The target is a carboxymuconolactone decarboxylase family protein from a Holophagales bacterium.

Target sequence: MARLPYLDVDDLAPEDQRLLDPPLNLFRVLAYCPEGARAFGRLGLWIRFKTKLDPRLRQMAILRVGAVTRTDYEYSHHIELGRQFGLSDDDIRAVVAGPDDESLTEVERLVVTAADEMTTGLGIGAGTFKALRGHLDEGMMVELTMTLSYYNGVVRMLNSLDIDVEPAYERYLEEFPLDR

The starting design is a 93-residue minibinder: VIPIEDHIRAFFSLKAHSKDLKKALPEKHLAKIQEGYDLLKAGADPNKVYADFADDPLGEEALDAIWKVMNATGSKESKDLRKEWQTLRAAMH

Predicted structure:
């Protein structure tokens, strides 16, 4: 249950009301700071639609952050988004299982490892970074690094605000449960 | 599951052919929507087409205008327009 009251469309000034379409629970709290919510959405646009990094690898990275942190909101939403950006159900299960899953390709394993290192420590390890450079150019490395950094912030924000998973997304937690 | 590219194609096709939007929107916004639709018909990358549209100040103005028309009407067309809107806005999250 969220630590701040959820806002609804009618609570917002007319110029801000479109922030709540769709009425995602995260944005129903971020809308207390409409300019901040817009900045947040603009970075999401860049990460998902304007990067050169393979969308599958990007979605694996984001999903792994949610899985490691047990952040049900991020995890459930990125199962849906992961599918939309080309993850199969087997891909999702492999990411949840971790970097040692034999079905992952080398670059996929390295991306999952980088997500683990960023999430449990303070950044991608130097060895992992060097190995990734064998697959990704300088720009793609910056994109991956920014993506992992951003979603580590997002999961901490979601947990700090205690944002509830919307009913439409609860089924993904049943389909792809996380071990406790 | 519907790939994000097909949601983008539906977004522009529905908006470019909407009677409600053609009636309500200024020509500058209709032209911006038509530009995105024409690029997709020509085989442009849907992700790039959507991102360039959403990141452009004129595209942002068009999104605001579209949203206002969708709220003013309750037609089946308006509901279809809103569904693709909501999918793409959620994907930016």
């Amino acid at each position: 249950m969220a630590r701040l009251p959820y806002l609804d469309v009618d609570d917002l000034a007319p110029e801000d009301q479109r922030l709540l379409d769709p009425p995602l629970n995260l944005f129903r709290v971020l809308a207390y700071c409409p300019e901040g919510a817009r900045a947040f959405g603009r970075l999401g646009l860049w990460i998902r639609f304007k990067t050169k990094l393979d969308p599958r690898l990007r979605q694996m990275a984001i999903l792994r952050v949610g899985a490691v942190t047990r952040t049900d909101y991020e995890y459930s939403h990125h199962i849906e988004l992961g599918r939309q950006f080309g993850l199969s159900d087997d891909d999702i299960r492999a990411v949840v299982a971790g970097p040692d899953d034999e079905s992952l390709t080398e670059v996929e394993r390295l991306v999952v490892t980088a997500a683990d290192e960023m999430t449990t420590g303070l950044g991608i390890g130097a060895g992992t970074f060097k190995a990734l450079r064998g697959h990704l150019d300088e720009g793609m490395m910056v994109e991956l690094t920014m993506t992992l950094s951003y979603y580590n912030g997002v999961v901490r924000m979601l947990n700090s605000l205690d944002i509830d998973v919307e009913p439409a997304y609860e089924r993904y937690l049943e389909e792809f449960p996380l071990d406790r | 599951v519907i790939p994000i590219e097909d949601h983008i194609r539906a977004f522009f096709s529905l908006k470019a052919h909407s009677k409600d939007l053609k009636k309500a929107l200024p020509e500058k916004h209709l032209a911006k929507i038509q530009e995105g639709y024409d690029l997709l018909k020509a085989g442009a990358d849907p992700n790039k087409v959507y991102a360039d549209f959403a990141d452009d100040p004129l595209g942002e103005e068009a999104l605001d205008a579209i949203w206002k028309v969708m709220n003013a009407t309750g037609s089946k067309e308006s509901k279809d327009l809103r569904k693709e809107w909501q999918t793409l806005r959620a994907a930016m999250h």

The site on the target is mostly helical. It includes a polar stretch (Gln17, Arg18, Asp21) and hydrophobic side chains (Leu24, Phe27, Leu45, Phe49, Phe85), with Arg48 and Lys50 flanking Phe49.

All structures and binding effects here are computed, and none is measured. Each trial makes replacements in the best binder so far, called the template, and is compared with it.

Problem: Is W85Y/M92E predicted to be a help, a hindrance, or neither for binding?

Solution: A help, and this variant becomes the template. In binder helix 6, Tyr85 lies against target Arg18 and Asp21 as tryptophan did, but hydrogen bonds to Arg18 instead of the Asp21 backbone. Binder Glu92 keeps methionine's contact with target Leu45, adds Phe49, and forms backbone hydrogen bonds to Leu45 and Arg48. Binder His93 loses its backbone bond to target Tyr151. The new bonds may anchor the helix better, but neither replacement can be credited alone.

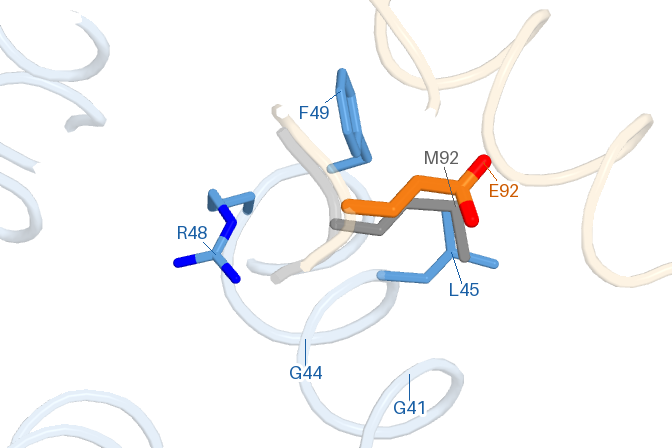
M92E, with the old side chain gray, the new one orange, and target residues including Leu45, Arg48 and Phe49 blue. Here and below, any dashes link polar atoms that lie close in one sampled model; the text follows the consensus of the predictions, so the two can differ.

Problem: Which better describes W67F/H93I in the predictions: a stronger binder than the template, or a weaker one?

Solution: Neither; it is about equivalent, so the template stays. In binder helix 5, Phe67 still covers target Gln17, Arg18 and Asp21, but lacks tryptophan's hydrogen bond to Asp21. At the binder's tail, Ile93 retains target Phe27 and the backbone bond to Arg48 while losing Leu24. An aromatic ring may supply much of what position 67 needs.

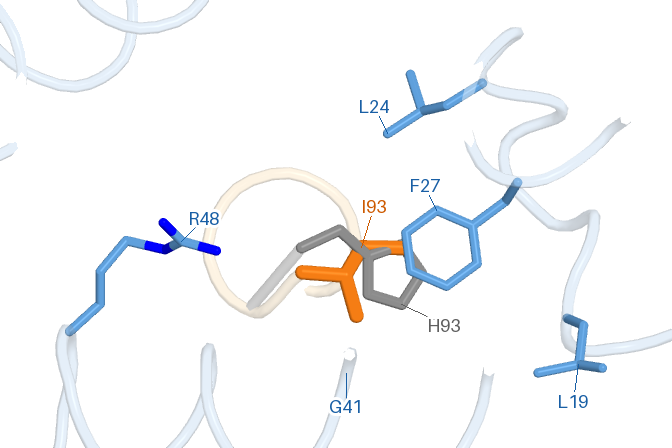
H93I beside target Leu24, Phe27 and Arg48.

Problem: What happens to predicted binding with I8Y/A51L?

Solution: It gets much weaker, and the pair is dropped. In the template, Ile8 in helix 1 and Ala51 in helix 4 both touch target Phe49, and Ala51 also meets Lys50. The variant cannot be placed reliably on the target. Crowding around Phe49 is plausible, though either enlargement could be responsible.

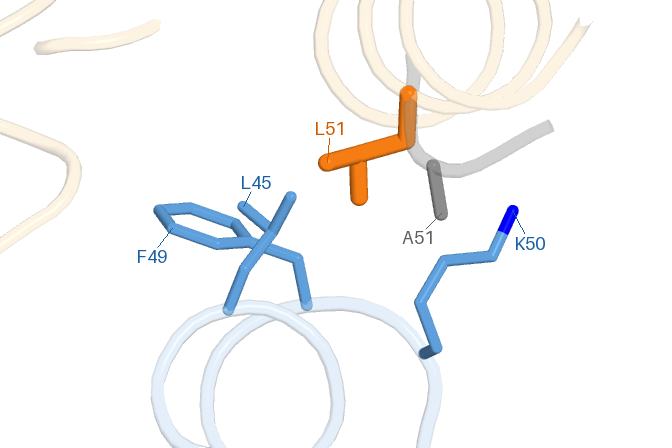
A51L with target Leu45, Phe49 and Lys50.

Problem: Is N47S/E92M predicted to bind more strongly?

Solution: No, it appears comparable and is not adopted. Ser47 in binder helix 4 touches target Phe49 as asparagine did. The restored Met92 keeps contact with target Leu45, Phe49 and Arg48 but lacks the backbone bond to Leu45. Glutamate therefore seems dispensable at position 92.

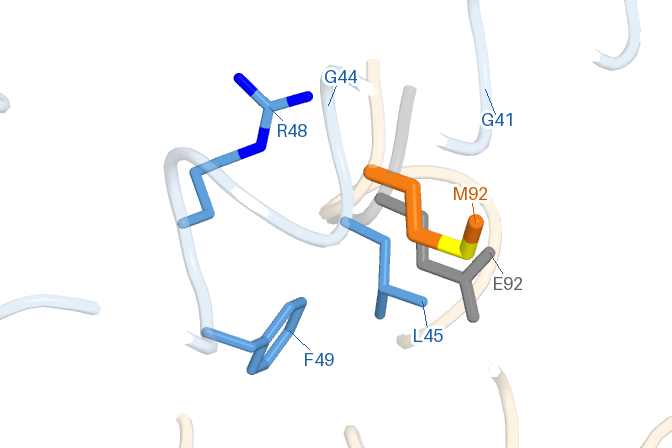
E92M near target Leu45, Arg48 and Phe49.

Problem: In short, what is the expected effect of A51R/E60L?

Solution: It is expected to diminish binding greatly, so the template stands. No dependable arrangement of the complex emerges. Arginine adds bulk and positive charge where binder Ala51 meets target Phe49 and Lys50, while leucine cannot form the salt bridge from Glu60, in binder helix 5, to target Arg18. Either could do the damage.

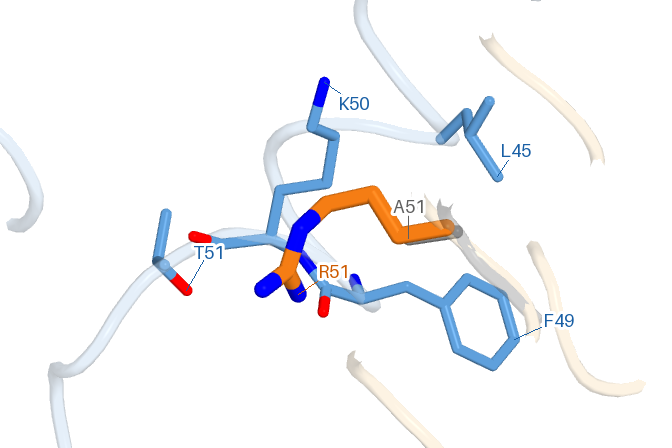
A51R, laid onto the earlier design's pose, with target Leu45, Phe49 and Lys50.

Problem: What is the computed verdict on R82S: a help, a hindrance, or neither?

Solution: A large hindrance, and arginine stays. Arg82 in binder helix 6 forms a salt bridge with target Asp21, whereas the short, neutral serine makes no lasting contact. Binder Tyr50 also loses touch with target Leu45. As this replacement comes alone, it suggests that the charge pair matters.

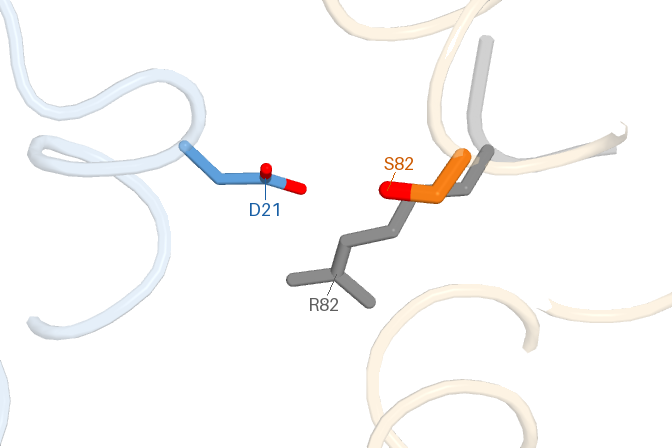
R82S and target Asp21.

Problem: Is A51G modelled as a stronger binder than the template, or a weaker one?

Solution: A stronger binder, and it becomes the template. Alanine rested against target Phe49 and Lys50, while glycine only grazes them and Leu45. Nearby in binder helix 4, however, Asp52 gains a salt bridge to Lys50, and Asp55 settles against that lysine. Removing the methyl group may let these neighbours fit better, which also agrees with the poor results of both pairs that enlarge position 51.

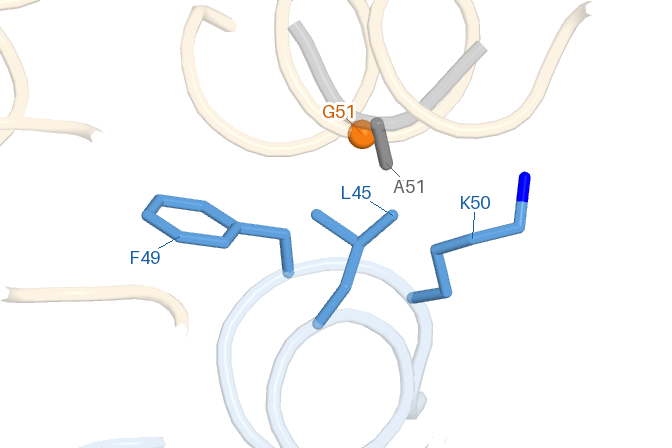
A51G beside target Leu45, Phe49 and Lys50.

Problem: What happens to modelled binding if we go with I4L?

Solution: It gets weaker, so isoleucine remains. Leu4 in binder helix 1 keeps the contacts with target Phe49, Gln84 and Phe85, including the backbone bond to Gln84. Yet binder Ile8 and Asn47 both lose Phe49. Moving the side chain's branch point probably disturbs the packing around that ring.

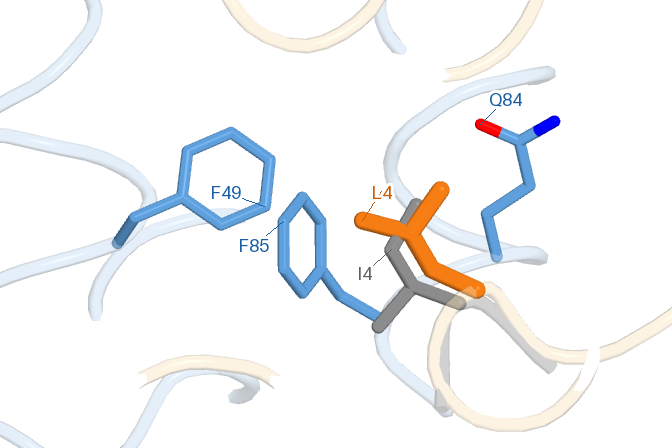
I4L with target Phe49, Gln84 and Phe85.

Problem: Is H93Q predicted to bind the target more strongly?

Solution: No, it looks comparable, and the template is unchanged. Like histidine, the binder's terminal glutamine touches target Leu24 and Phe27 and bonds through its backbone to Arg48. An added backbone bond to target Tyr151 brings no evident benefit.

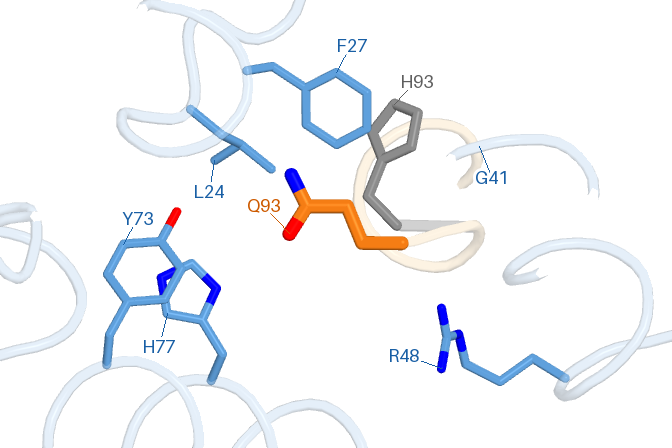
H93Q among target Leu24, Phe27, Arg48 and His77.

Problem: Briefly, how is S75T/H93Q expected to affect binding?

Solution: It is expected to have no real effect and is not kept. Binder position 75 lies in a loop, where neither serine nor threonine consistently reaches the target. Gln93 again preserves histidine's contacts, this time without the bond to target Tyr151.

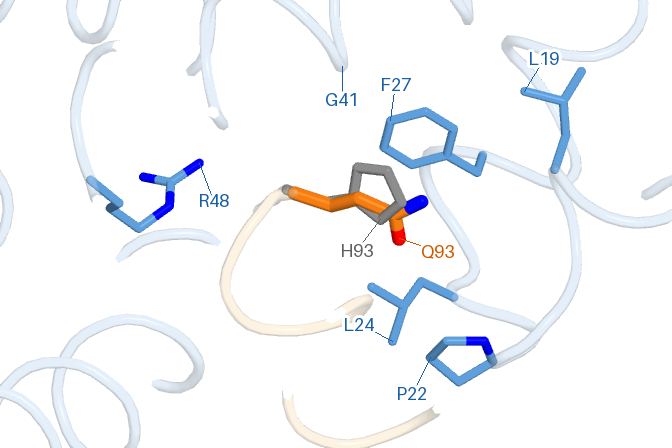
H93Q with target Pro22, Leu24, Phe27 and Arg48.

Problem: Would K48L/E60D help predicted binding, hinder it, or neither?

Solution: Neither, really, so the template stays. In binder helix 4, Lys48 only brushes target Phe49, while Leu48 leans on Lys50, and binder Asp55 loses its packing there. Binder Asp60 preserves glutamate's salt bridge to target Arg18, suggesting that charge matters more than length at this position.

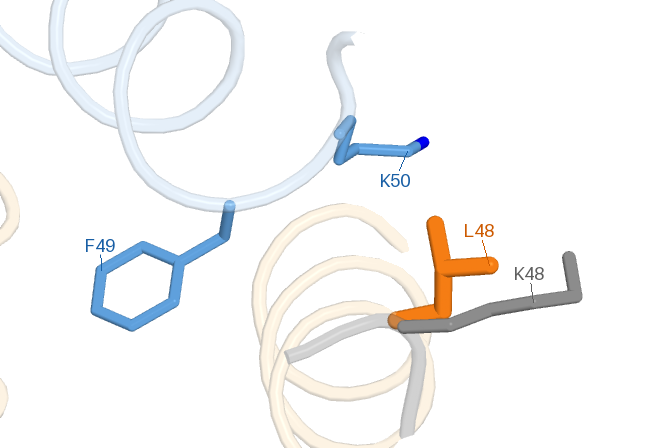
K48L beside target Phe49 and Lys50.

Problem: Should we expect N71K to bind more strongly than the template, or more weakly?

Solution: Neither; it is predicted to bind equivalently and is set aside. Asn71 in binder helix 5 has no stable target contact, while the longer lysine hydrogen bonds to target Gln17. The cost of ordering and desolvating a flexible side chain may cancel that gain.

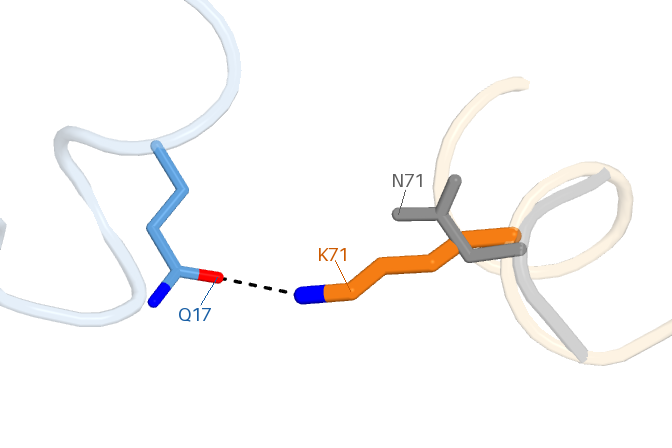
N71K and target Gln17.

Problem: What does W67D do to computed binding?

Solution: It weakens it sharply, and tryptophan is retained. Binder Trp67 spans target Gln17, Arg18 and Asp21 and hydrogen bonds to Asp21. Aspartate gives this up and puts a negative charge near Asp21, while binder Tyr85 loses its hold on Arg18. New contacts elsewhere, including a salt bridge from binder Asp55 to target Arg42, do not compensate. Since phenylalanine is tolerated in an earlier pair, lost packing and repulsion are likelier causes than the missing bond to Asp21.

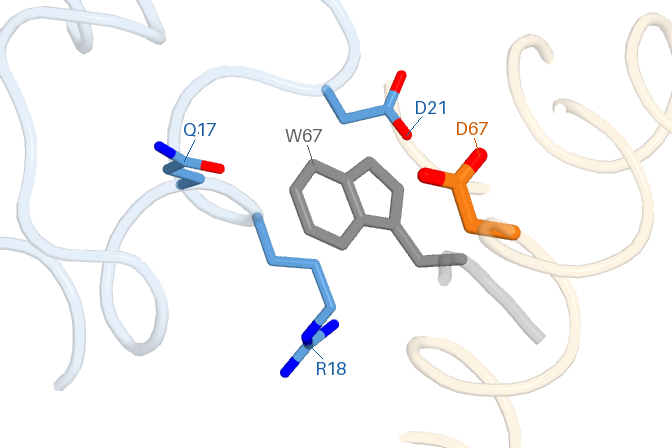
W67D with target Gln17, Arg18 and Asp21.

Problem: Is T87I predicted to strengthen binding?

Solution: No, it appears comparable and is not carried forward. At this position in binder helix 6, threonine and isoleucine both merely skim target Gln84, so extra hydrophobicity probably has little to work with.

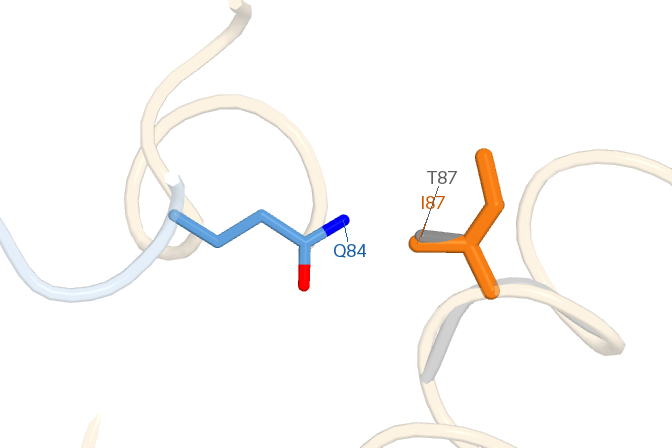
T87I near target Gln84.

Problem: What is the expected effect of K48L alone?

Solution: Essentially none, and the template holds. Binder position 48 again trades a glancing contact with target Phe49 for packing against Lys50. This suggests that the earlier K48L/E60D result reflects two neutral replacements, without a gain masking a loss.

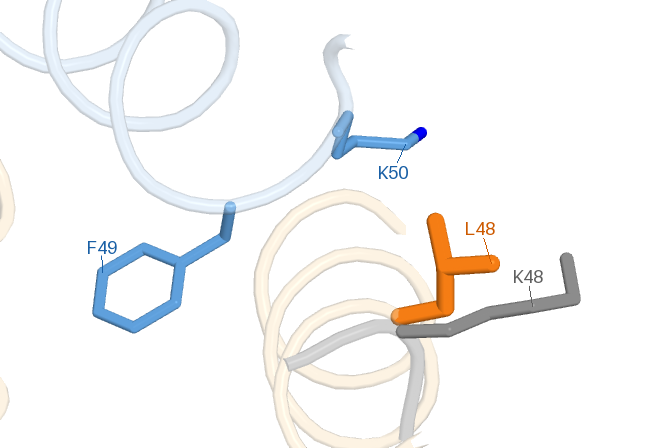
K48L with target Phe49 and Lys50.

The best design overall carries A51G/W85Y/M92E. It is predicted to bind far better than the start, with a confidently modelled interface.

Final sequence: VIPIEDHIRAFFSLKAHSKDLKKALPEKHLAKIQEGYDLLKAGADPNKVYGDFADDPLGEEALDAIWKVMNATGSKESKDLRKEYQTLRAAEH

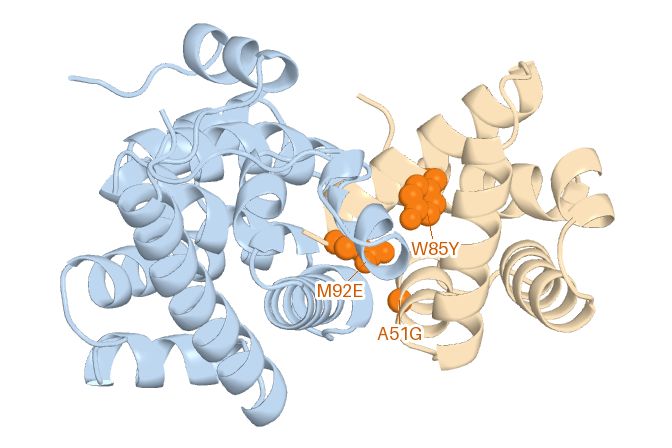
The whole final complex, with the target pale blue, the binder pale orange, and side chains that differ from the start as orange spheres.

Around target Phe49, the predictions favor closely fitted hydrophobic packing from binder Ile4 and Ile8, with isoleucine preferred to leucine at position 4. They favor glycine at binder position 51, with Asp52 and Asp55 pairing with target Lys50.

At target Arg18 and Asp21, the favored binder offers complementary charges and aromatic surfaces: acids at positions 60 and 64 for Arg18, arginine at 82 for Asp21, and rings at 67 and 85. Binder residues 91 to 93 hold target Arg48 through their backbone, which may explain why 92 and 93 tolerate different side chains.

The predictions argue against adding bulk around target Phe49, removing binder Arg82, or placing an acid at binder position 67, and they show little reward for the replacements tried at peripheral binder positions 48, 71, 75 and 87.